A tryptophan, the only one at the site, lay among aliphatic and charged side chains on the target, a DUF1727 domain-containing protein from an unclassified Dietzia. The binder was a helical minibinder of 74 residues. All structures and binding effects described here were computed, not measured.

Target sequence: MGADPAAAVRAVEVVDDVAGRYSTVDVDGRAAHLLLAKNPAGWQEALGMIDASADGLVIAVNGQVADGVDLSWLWDVRFESFEGVSVYASGERAADLSVRLSYAGVEHKLEPDPLSAIRRCPPGRVEVLANYTAFRDLGRAIAARKEQQP

Starting binder: SEEKELLKKFPSLSRFFIELKKKGPLSEKERKENLKIAKKLEKNLKNGGFDPNSEDVKKFERFLKNIKKKYFGQ

A model of the two together, with the target as the first chain:
């Protein structure tokens, strides 16, 4: 479908693969690639798509009703270390995500605000993996105030 | 009940806590690794960009301090 890339840009929340939705936006010299995943299989696939040459990785997890509230699914995802990548645990449930990542031996820092987390990454390419409402809220924040931050 | 409510809200924390409460003795290596995790979590919470007035963060920190004292002799 030749119109999907253009439609995806107009739709703000870019969609179109089995792993989820994604878009690329600039945030103060960080080329942020926003990836959406909704279930453990999608999370596992999205993690496998993360480019090892990325400068940063933001993992953003909310627990709103639309997300399913219960975060037990984090334990159905295999997390691995990303050498040379600045990793941030983010979103409303960043503290619980940090427990999961710590248990998996994944080095990371906490920053609950995903836009702030992107800005804390080194300039360059930043991969952002989020569940539904974290992805949506971040996309809105970027679209509304590209240079705005808390 | 503060502990129970916290563990319901944070299932990964709950799973970590269940591991510490296992009936059989943990190996010395396992105990050291769990203590490292608890210490890392404390540092991450203190150094993170959380609202310092967040009740969830305060409860999380208190819980970690109590775990360190009870299970590791802090």
């Amino acid at each position: 479908m030749g119109a999907d890339p253009a439609a995806a840009v107009r739709a703000v929340e870019v969609v179109d693969d089995v792993a989820g939705r994604y878009s690329t936006v600039d945030v103060d010299g960080r080329a942020a690639h926003l990836l959406l995943a909704k279930n453990p299989a999608g999370w596992q696939e999205a993690l496998g798509m993360i480019d090892a040459s990325a400068d940063g990785l933001v993992i953003a997890v909310n627990g709103q009703v639309a997300d399913g509230v219960d975060l037990s699914w984090l334990w159905d995802v295999r997390f691995e270390s990303f050498e040379g990548v600045s990793v941030y645990a983010s979103g409303e449930r960043a503290a619980d995500l940090s427990v999961r990542l710590s248990y998996a031996g994944v080095e990371h820092k906490l920053e609950p605000d995903p836009l702030s987390a992107i800005r804390r990454c080194p300039p360059g390419r930043v991969e952002v993996l989020a569940n539904y409402t974290a992805f949506r809220d971040l996309g809105r924040a970027i679209a509304a105030r590209k240079e705005q931050q808390p | 009940s503060e502990e129970k409510e916290l563990l319901k809200k944070f299932p990964s924390l709950s799973r970590f806590f269940i591991e510490l409460k296992k009936k059989g003795p943990l190996s010395e290596k396992e105990r050291k690794e769990n203590l490292k995790i608890a210490k890392k979590l404390e540092k991450n919470l203190k150094n993170g960009g959380f609202d310092p007035n967040s009740e969830d963060v305060k409860k999380f920190e208190r819980f970690l301090k109590n775990i360190k004292k009870k299970y590791f002799g802090q």

Each trial mutated the template, meaning the best binder so far, which was initially the starting sequence.

In trial 1, P11E made predicted binding far weaker. Binder P11, at the start of helix 2, had rested against target L71 and S72, and the variant could not be placed reliably. A flexible, charged glutamate was probably a poor substitute for that compact ring.

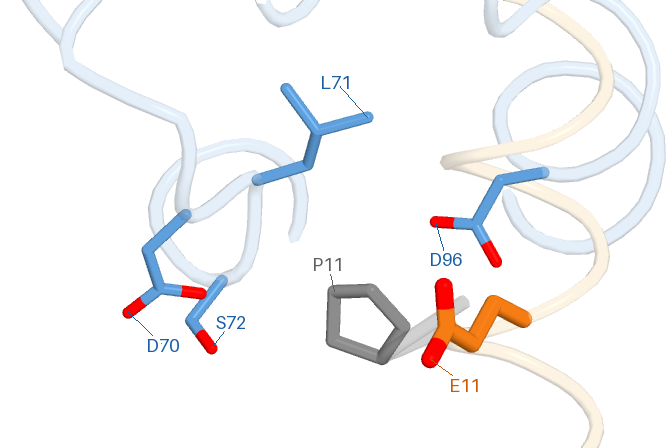
P11E overlaid on the template's pose, with the old side chain gray, the new one orange, and target D70, L71, S72 and D96 blue. Only one of the repeated predictions is pictured each time, with dashes for its possible hydrogen bonds; the text follows the consensus of the predictions, so the two can differ.

Once F50H was in the sequence, in trial 2, predicted affinity was much lower, and no dependable binding mode emerged. Binder loop residue F50 had packed against target L110 and P112, a nonpolar patch presumably less suited to the smaller, more polar histidine.

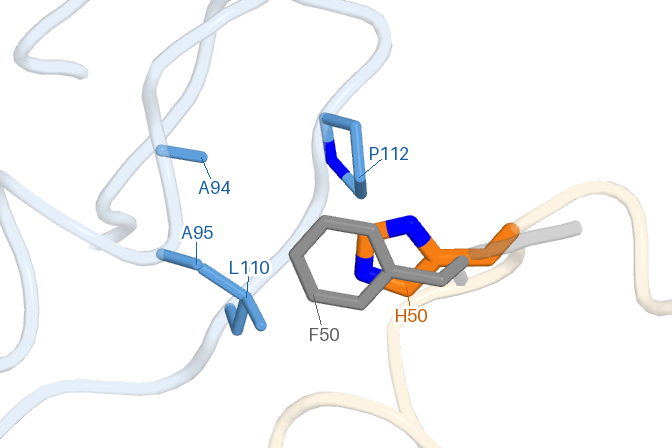
F50H beside target A95, L110 and P112.

With N44L+F60R, in trial 3, modelled binding weakened sharply, leaving the complex uncertain. Binder N44 in helix 3 had hydrogen-bonded to target S98 and H108, while F60 in helix 4 had covered target A95 and V99. Either losing those bonds or putting a charge on nonpolar surface could have been responsible.

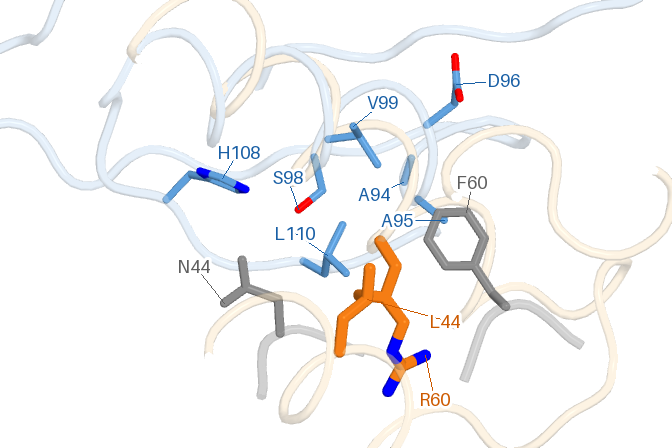
N44L+F60R overlaid near target A95, S98, V99 and H108.

For predicted binding, P11N in trial 4 was strongly detrimental, and the binder's position became unclear. Since neutral asparagine failed as glutamate had, the likely cause was losing proline's rigidity or its fit against target L71 and S72, rather than charge alone.

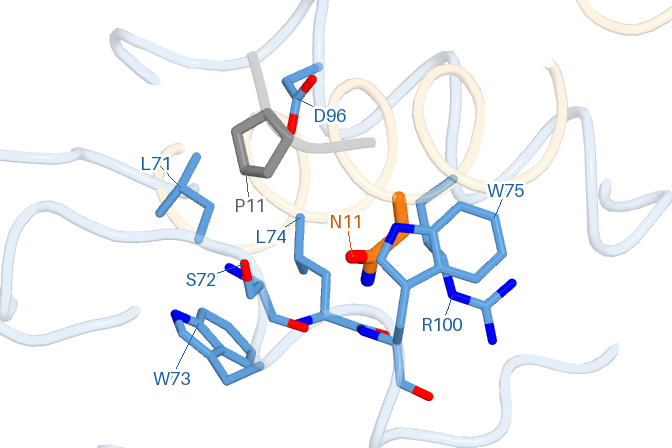
P11N overlaid near target L71, S72, W75 and D96.

The I37V+L41Y+N47L variant of trial 5 was predicted to bind far less tightly than the template and had no reliable placement. Binder I37 had contacted target S102 and Y103, L41 had sat against target S98, V99 and S102, and N47 had only grazed target R120. Tyrosine may have been too large at position 41, but its effect was not isolated.

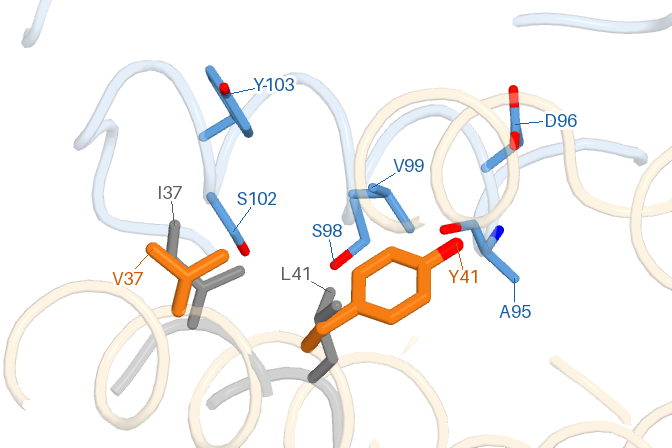
I37V+L41Y overlaid near target S98, V99, S102 and Y103.

Trial 6 altered the binder by E19N+F50Y, which loosened its predicted grip. Binder N19 hydrogen-bonded to target Y103, which E19 had scarcely reached, and Y50 kept the packing against target L110 and P112. These contacts did not explain the loss, although the added hydroxyl may have been unwelcome on that nonpolar patch.

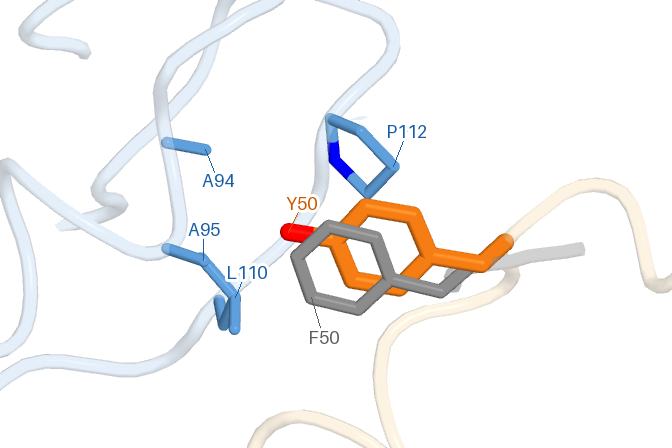
F50Y beside target A95, L110 and P112.

In trial 7, S12V+L41K+N44L made computed binding much weaker, with no well-defined complex. Binder S12 had nestled among target W75, D96, V99 and R100, hydrogen-bonding to the first two. The mutations removed side-chain hydrogen bonding at binder positions 12 and 44 and put a charge where L41 had met target V99; any of these could have mattered.

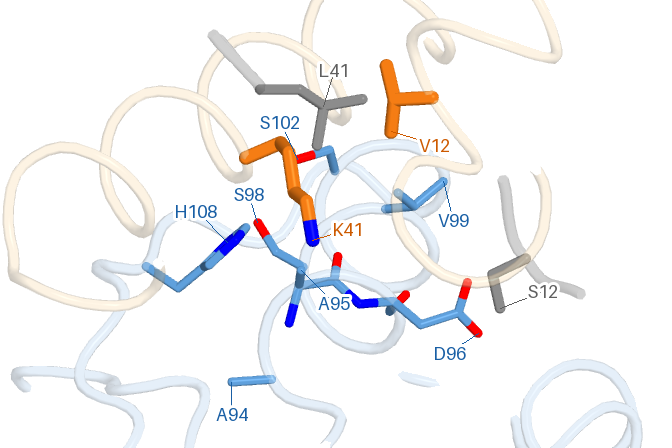
S12V+L41K overlaid near target D96, S98, V99 and S102.

Once E33R+V57I was introduced, in trial 8, predicted affinity was higher. Neither original residue had contacted the target consistently, whereas R33 brushed target Y103 and I57 brushed target A95. The larger side chains may have extended the interface edge, though their contributions could not be separated. This variant became the template.

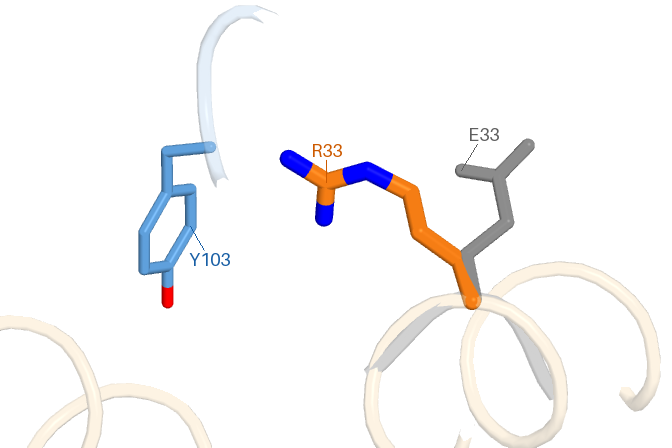
E33R beside target Y103.

With N47E+K59A, in trial 9, modelled binding improved. Binder position 47 kept its marginal contact with target L110 and, as glutamate, also just reached target R120, suggesting a favorable charge attraction. Binder position 59 made no lasting target contact in either form. Both mutations were carried forward.

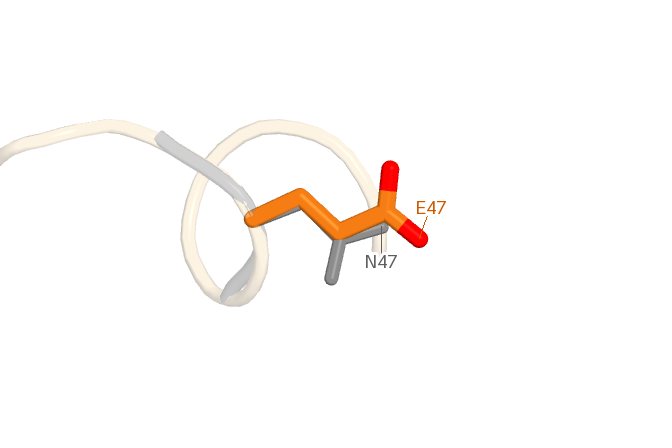
N47E, with no target residue close enough to draw.

As far as predicted binding went, K40H+G48W in trial 10 was highly detrimental, and the docking became unreliable. Binder K40 had formed a salt bridge with target E107, which the shorter, mostly neutral histidine was unlikely to keep. Binder G48 had lightly touched target L110, and tryptophan there may have crowded the target or strained the loop.

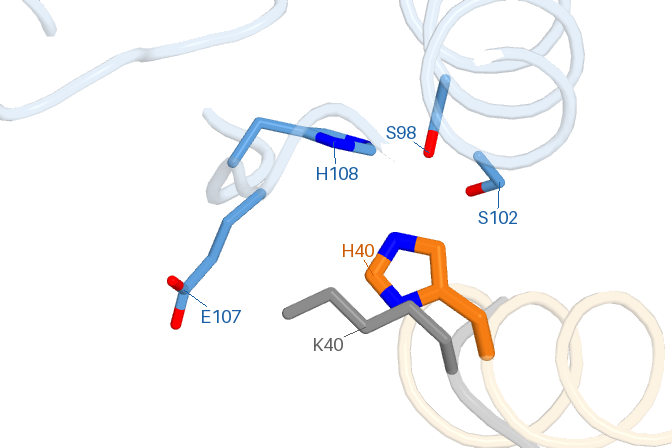
K40H beside target S102, E107 and H108.

The F10A+E47G variant of trial 11 was predicted to bind less tightly than the template. Binder F10 had lain against target A95 and D96, but alanine retained only D96, and G47 no longer reached target R120. Binder P11 gained contact with target S72, which apparently did not compensate for the two shortened side chains.

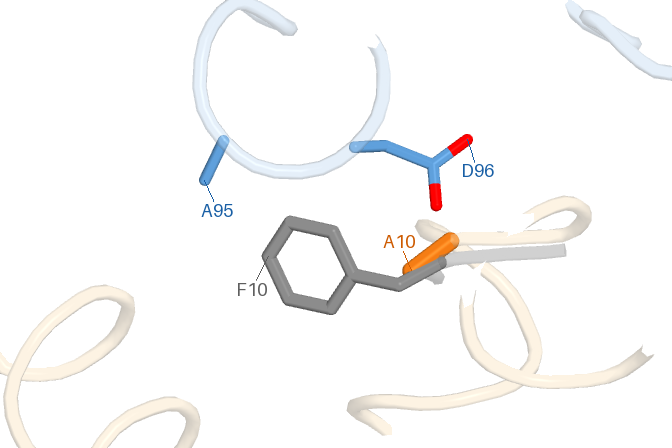
F10A beside target A95 and D96.

In trial 12 the binder received K9V+F10M, and its modelled hold on the target loosened. Position 9 still skimmed target R93, and M10 met target A95 and D96 as phenylalanine had. The contacts thus offered no explanation, although both trials that removed the ring of binder F10 fared worse.

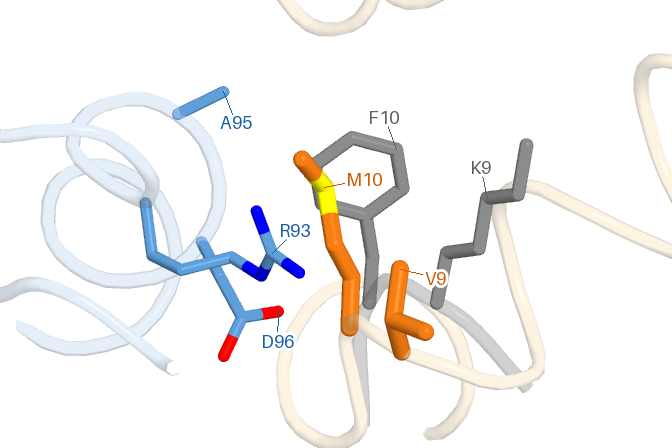
K9V+F10M beside target R93, A95 and D96.

In trial 13, L45W+F50V made predicted binding weaker. Binder L45 had been peripheral, whereas W45 packed against target A95 and V99 and hydrogen-bonded to the A95 backbone. However, V50 kept only a faint contact with target L110, where F50 had covered A95, L110 and P112. Binder P11 and S12 also lost contact with target L71 and W75, respectively, suggesting that the binder had shifted.

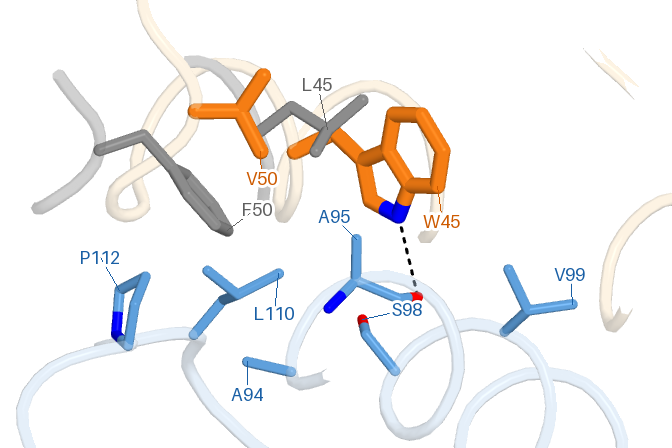
L45W+F50V beside target A95, V99, L110 and P112.

Once S14K was in place, in trial 14, computed affinity was higher. Neither side chain steadily touched the target, so the benefit was probably indirect. Binder P11 gained contact with target D70, and binder G49 formed a backbone-to-backbone hydrogen bond with target L110. Target D96 lost its bond to the binder's L13 backbone, while its own backbone gained one from S12. The template now included S14K.

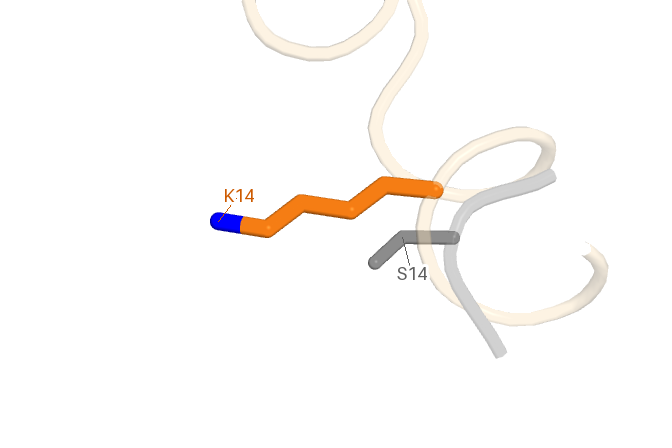
S14K, with no target residue within drawing range.

With S12P+R33E, in trial 15, predicted binding weakened greatly, and no trustworthy arrangement was found. Binder S12 had bonded to target D96 through both side chain and backbone, whereas proline has neither a hydroxyl nor an amide hydrogen. That was a plausible cause, but R33E also undid an accepted mutation beside target Y103.

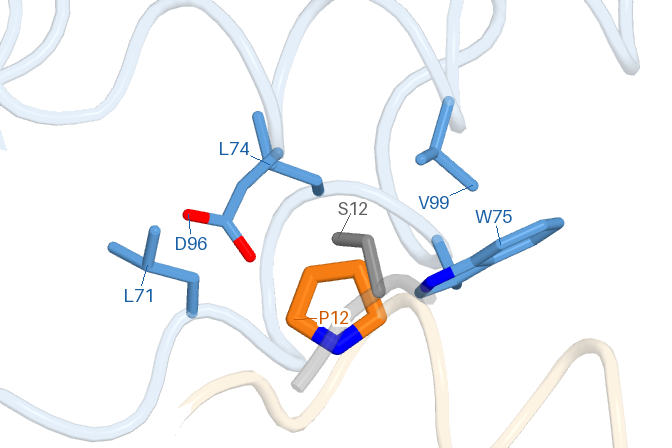
S12P beside target W75, D96 and V99.

In terms of predicted binding, L20I in trial 16 was essentially neutral. Neither isomer made a persistent target contact. Binder L13 regained its backbone bond to target D96 as S12 lost its bond to the D96 backbone, an apparently even exchange. The template kept L20.

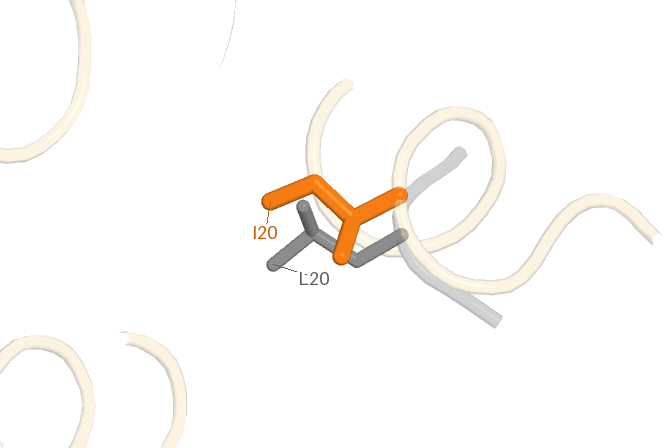
L20I, with no target residue near enough to show.

The F16Y+L41Q+F50V variant of trial 17 was predicted to bind much less tightly than the template, and its orientation was unresolved. Binder F16 had leaned on target Y103, L41 on target S98 and V99, and F50 on target A95, L110 and P112. Making these hydrophobic side chains smaller or more polar probably undermined the packing, though no single mutation could be blamed.

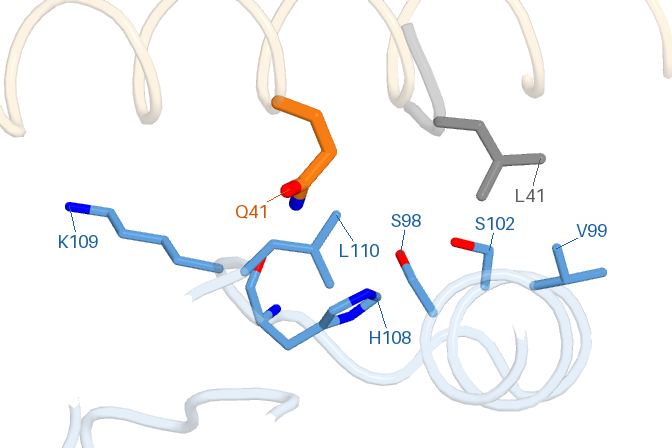
L41Q overlaid near target S98, V99 and S102.

Trial 18 altered the binder by I18E+N34Y+A38I, which tightened its predicted grip. None of these positions steadily contacted the target before or after, so they may have acted through the binder's own fold. Binder E19 gained a hydrogen bond to target Y103 and L13 recovered its backbone bond to target D96, while binder S12 and G49 lost their bonds to the target backbone. All three mutations were retained.

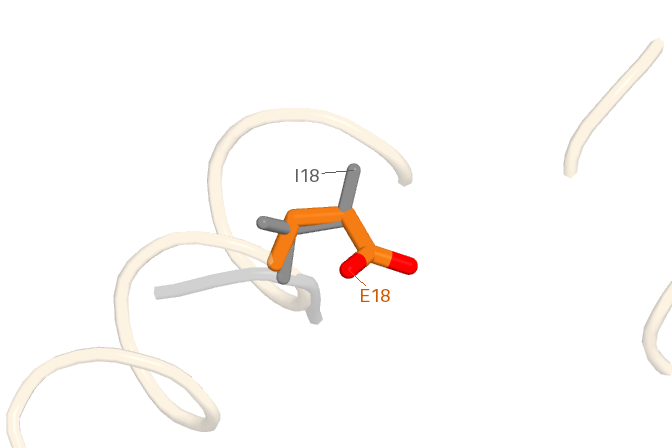
I18E, with no target residue close enough to appear.

In trial 19, S12N+I37Y made modelled binding far weaker. Binder N12 kept hydrogen bonds to target D96 but traded the one to target W75 for the L71 backbone, while Y37 met target S102 and Y103 as isoleucine had. Binder F10 lost target A95, and P11 exchanged target D70 and D96 for S72. One or both larger side chains may have displaced this segment.

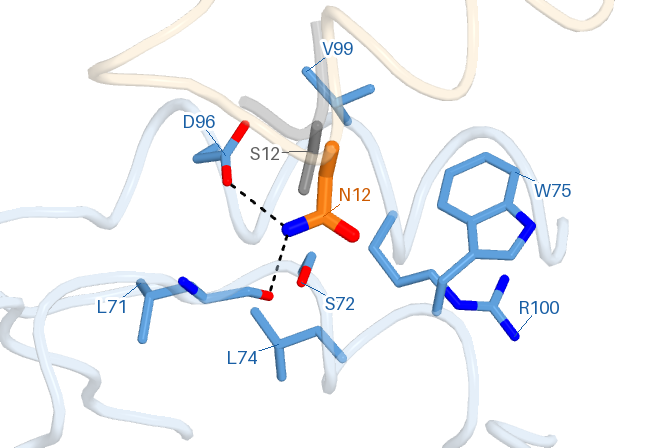
S12N beside target L71, L74, W75, D96 and R100.

The best design was that of trial 18, carrying S14K+I18E+E33R+N34Y+A38I+N47E+V57I+K59A. It was predicted to bind far better than the starting binder, with a confidently modelled interface.

Final binder: SEEKELLKKFPSLKRFFEELKKKGPLSEKERKRYLKIIKKLEKNLKEGGFDPNSEDIKAFERFLKNIKKKYFGQ

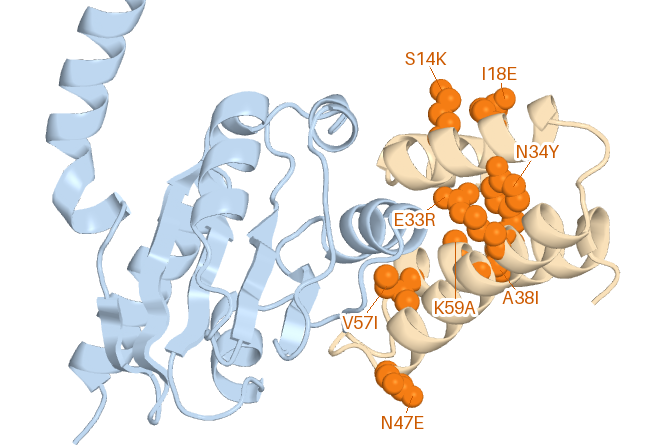
The final complex, with the target pale blue, the binder pale orange and side chains that differ from the start as orange spheres.

Overall, the predictions favored a binder that met target L71, W75 and D96 with a rigid proline at position 11 and a small, hydrogen-bonding serine at 12, preceded by an aromatic F10. They favored hydrophobic cover along the target helix from A95 to Y103, supplied by binder L13, F16, I37, L41 and F60, and phenylalanine at 50 against target L110 and P112. The preferred polar partners were binder K40 for target E107, N44 for target S98 and H108, and E19 and R33 for target Y103.

The changes most clearly disfavored were polar replacements of binder P11 and histidine at 50, each tested alone. Evidence against replacing binder S12, putting polar or bulky residues at 41, or removing F10, K40 or N44 came only from combined mutations. Every predicted gain left these central side chains intact and came from positions at the rim of the interface or away from it.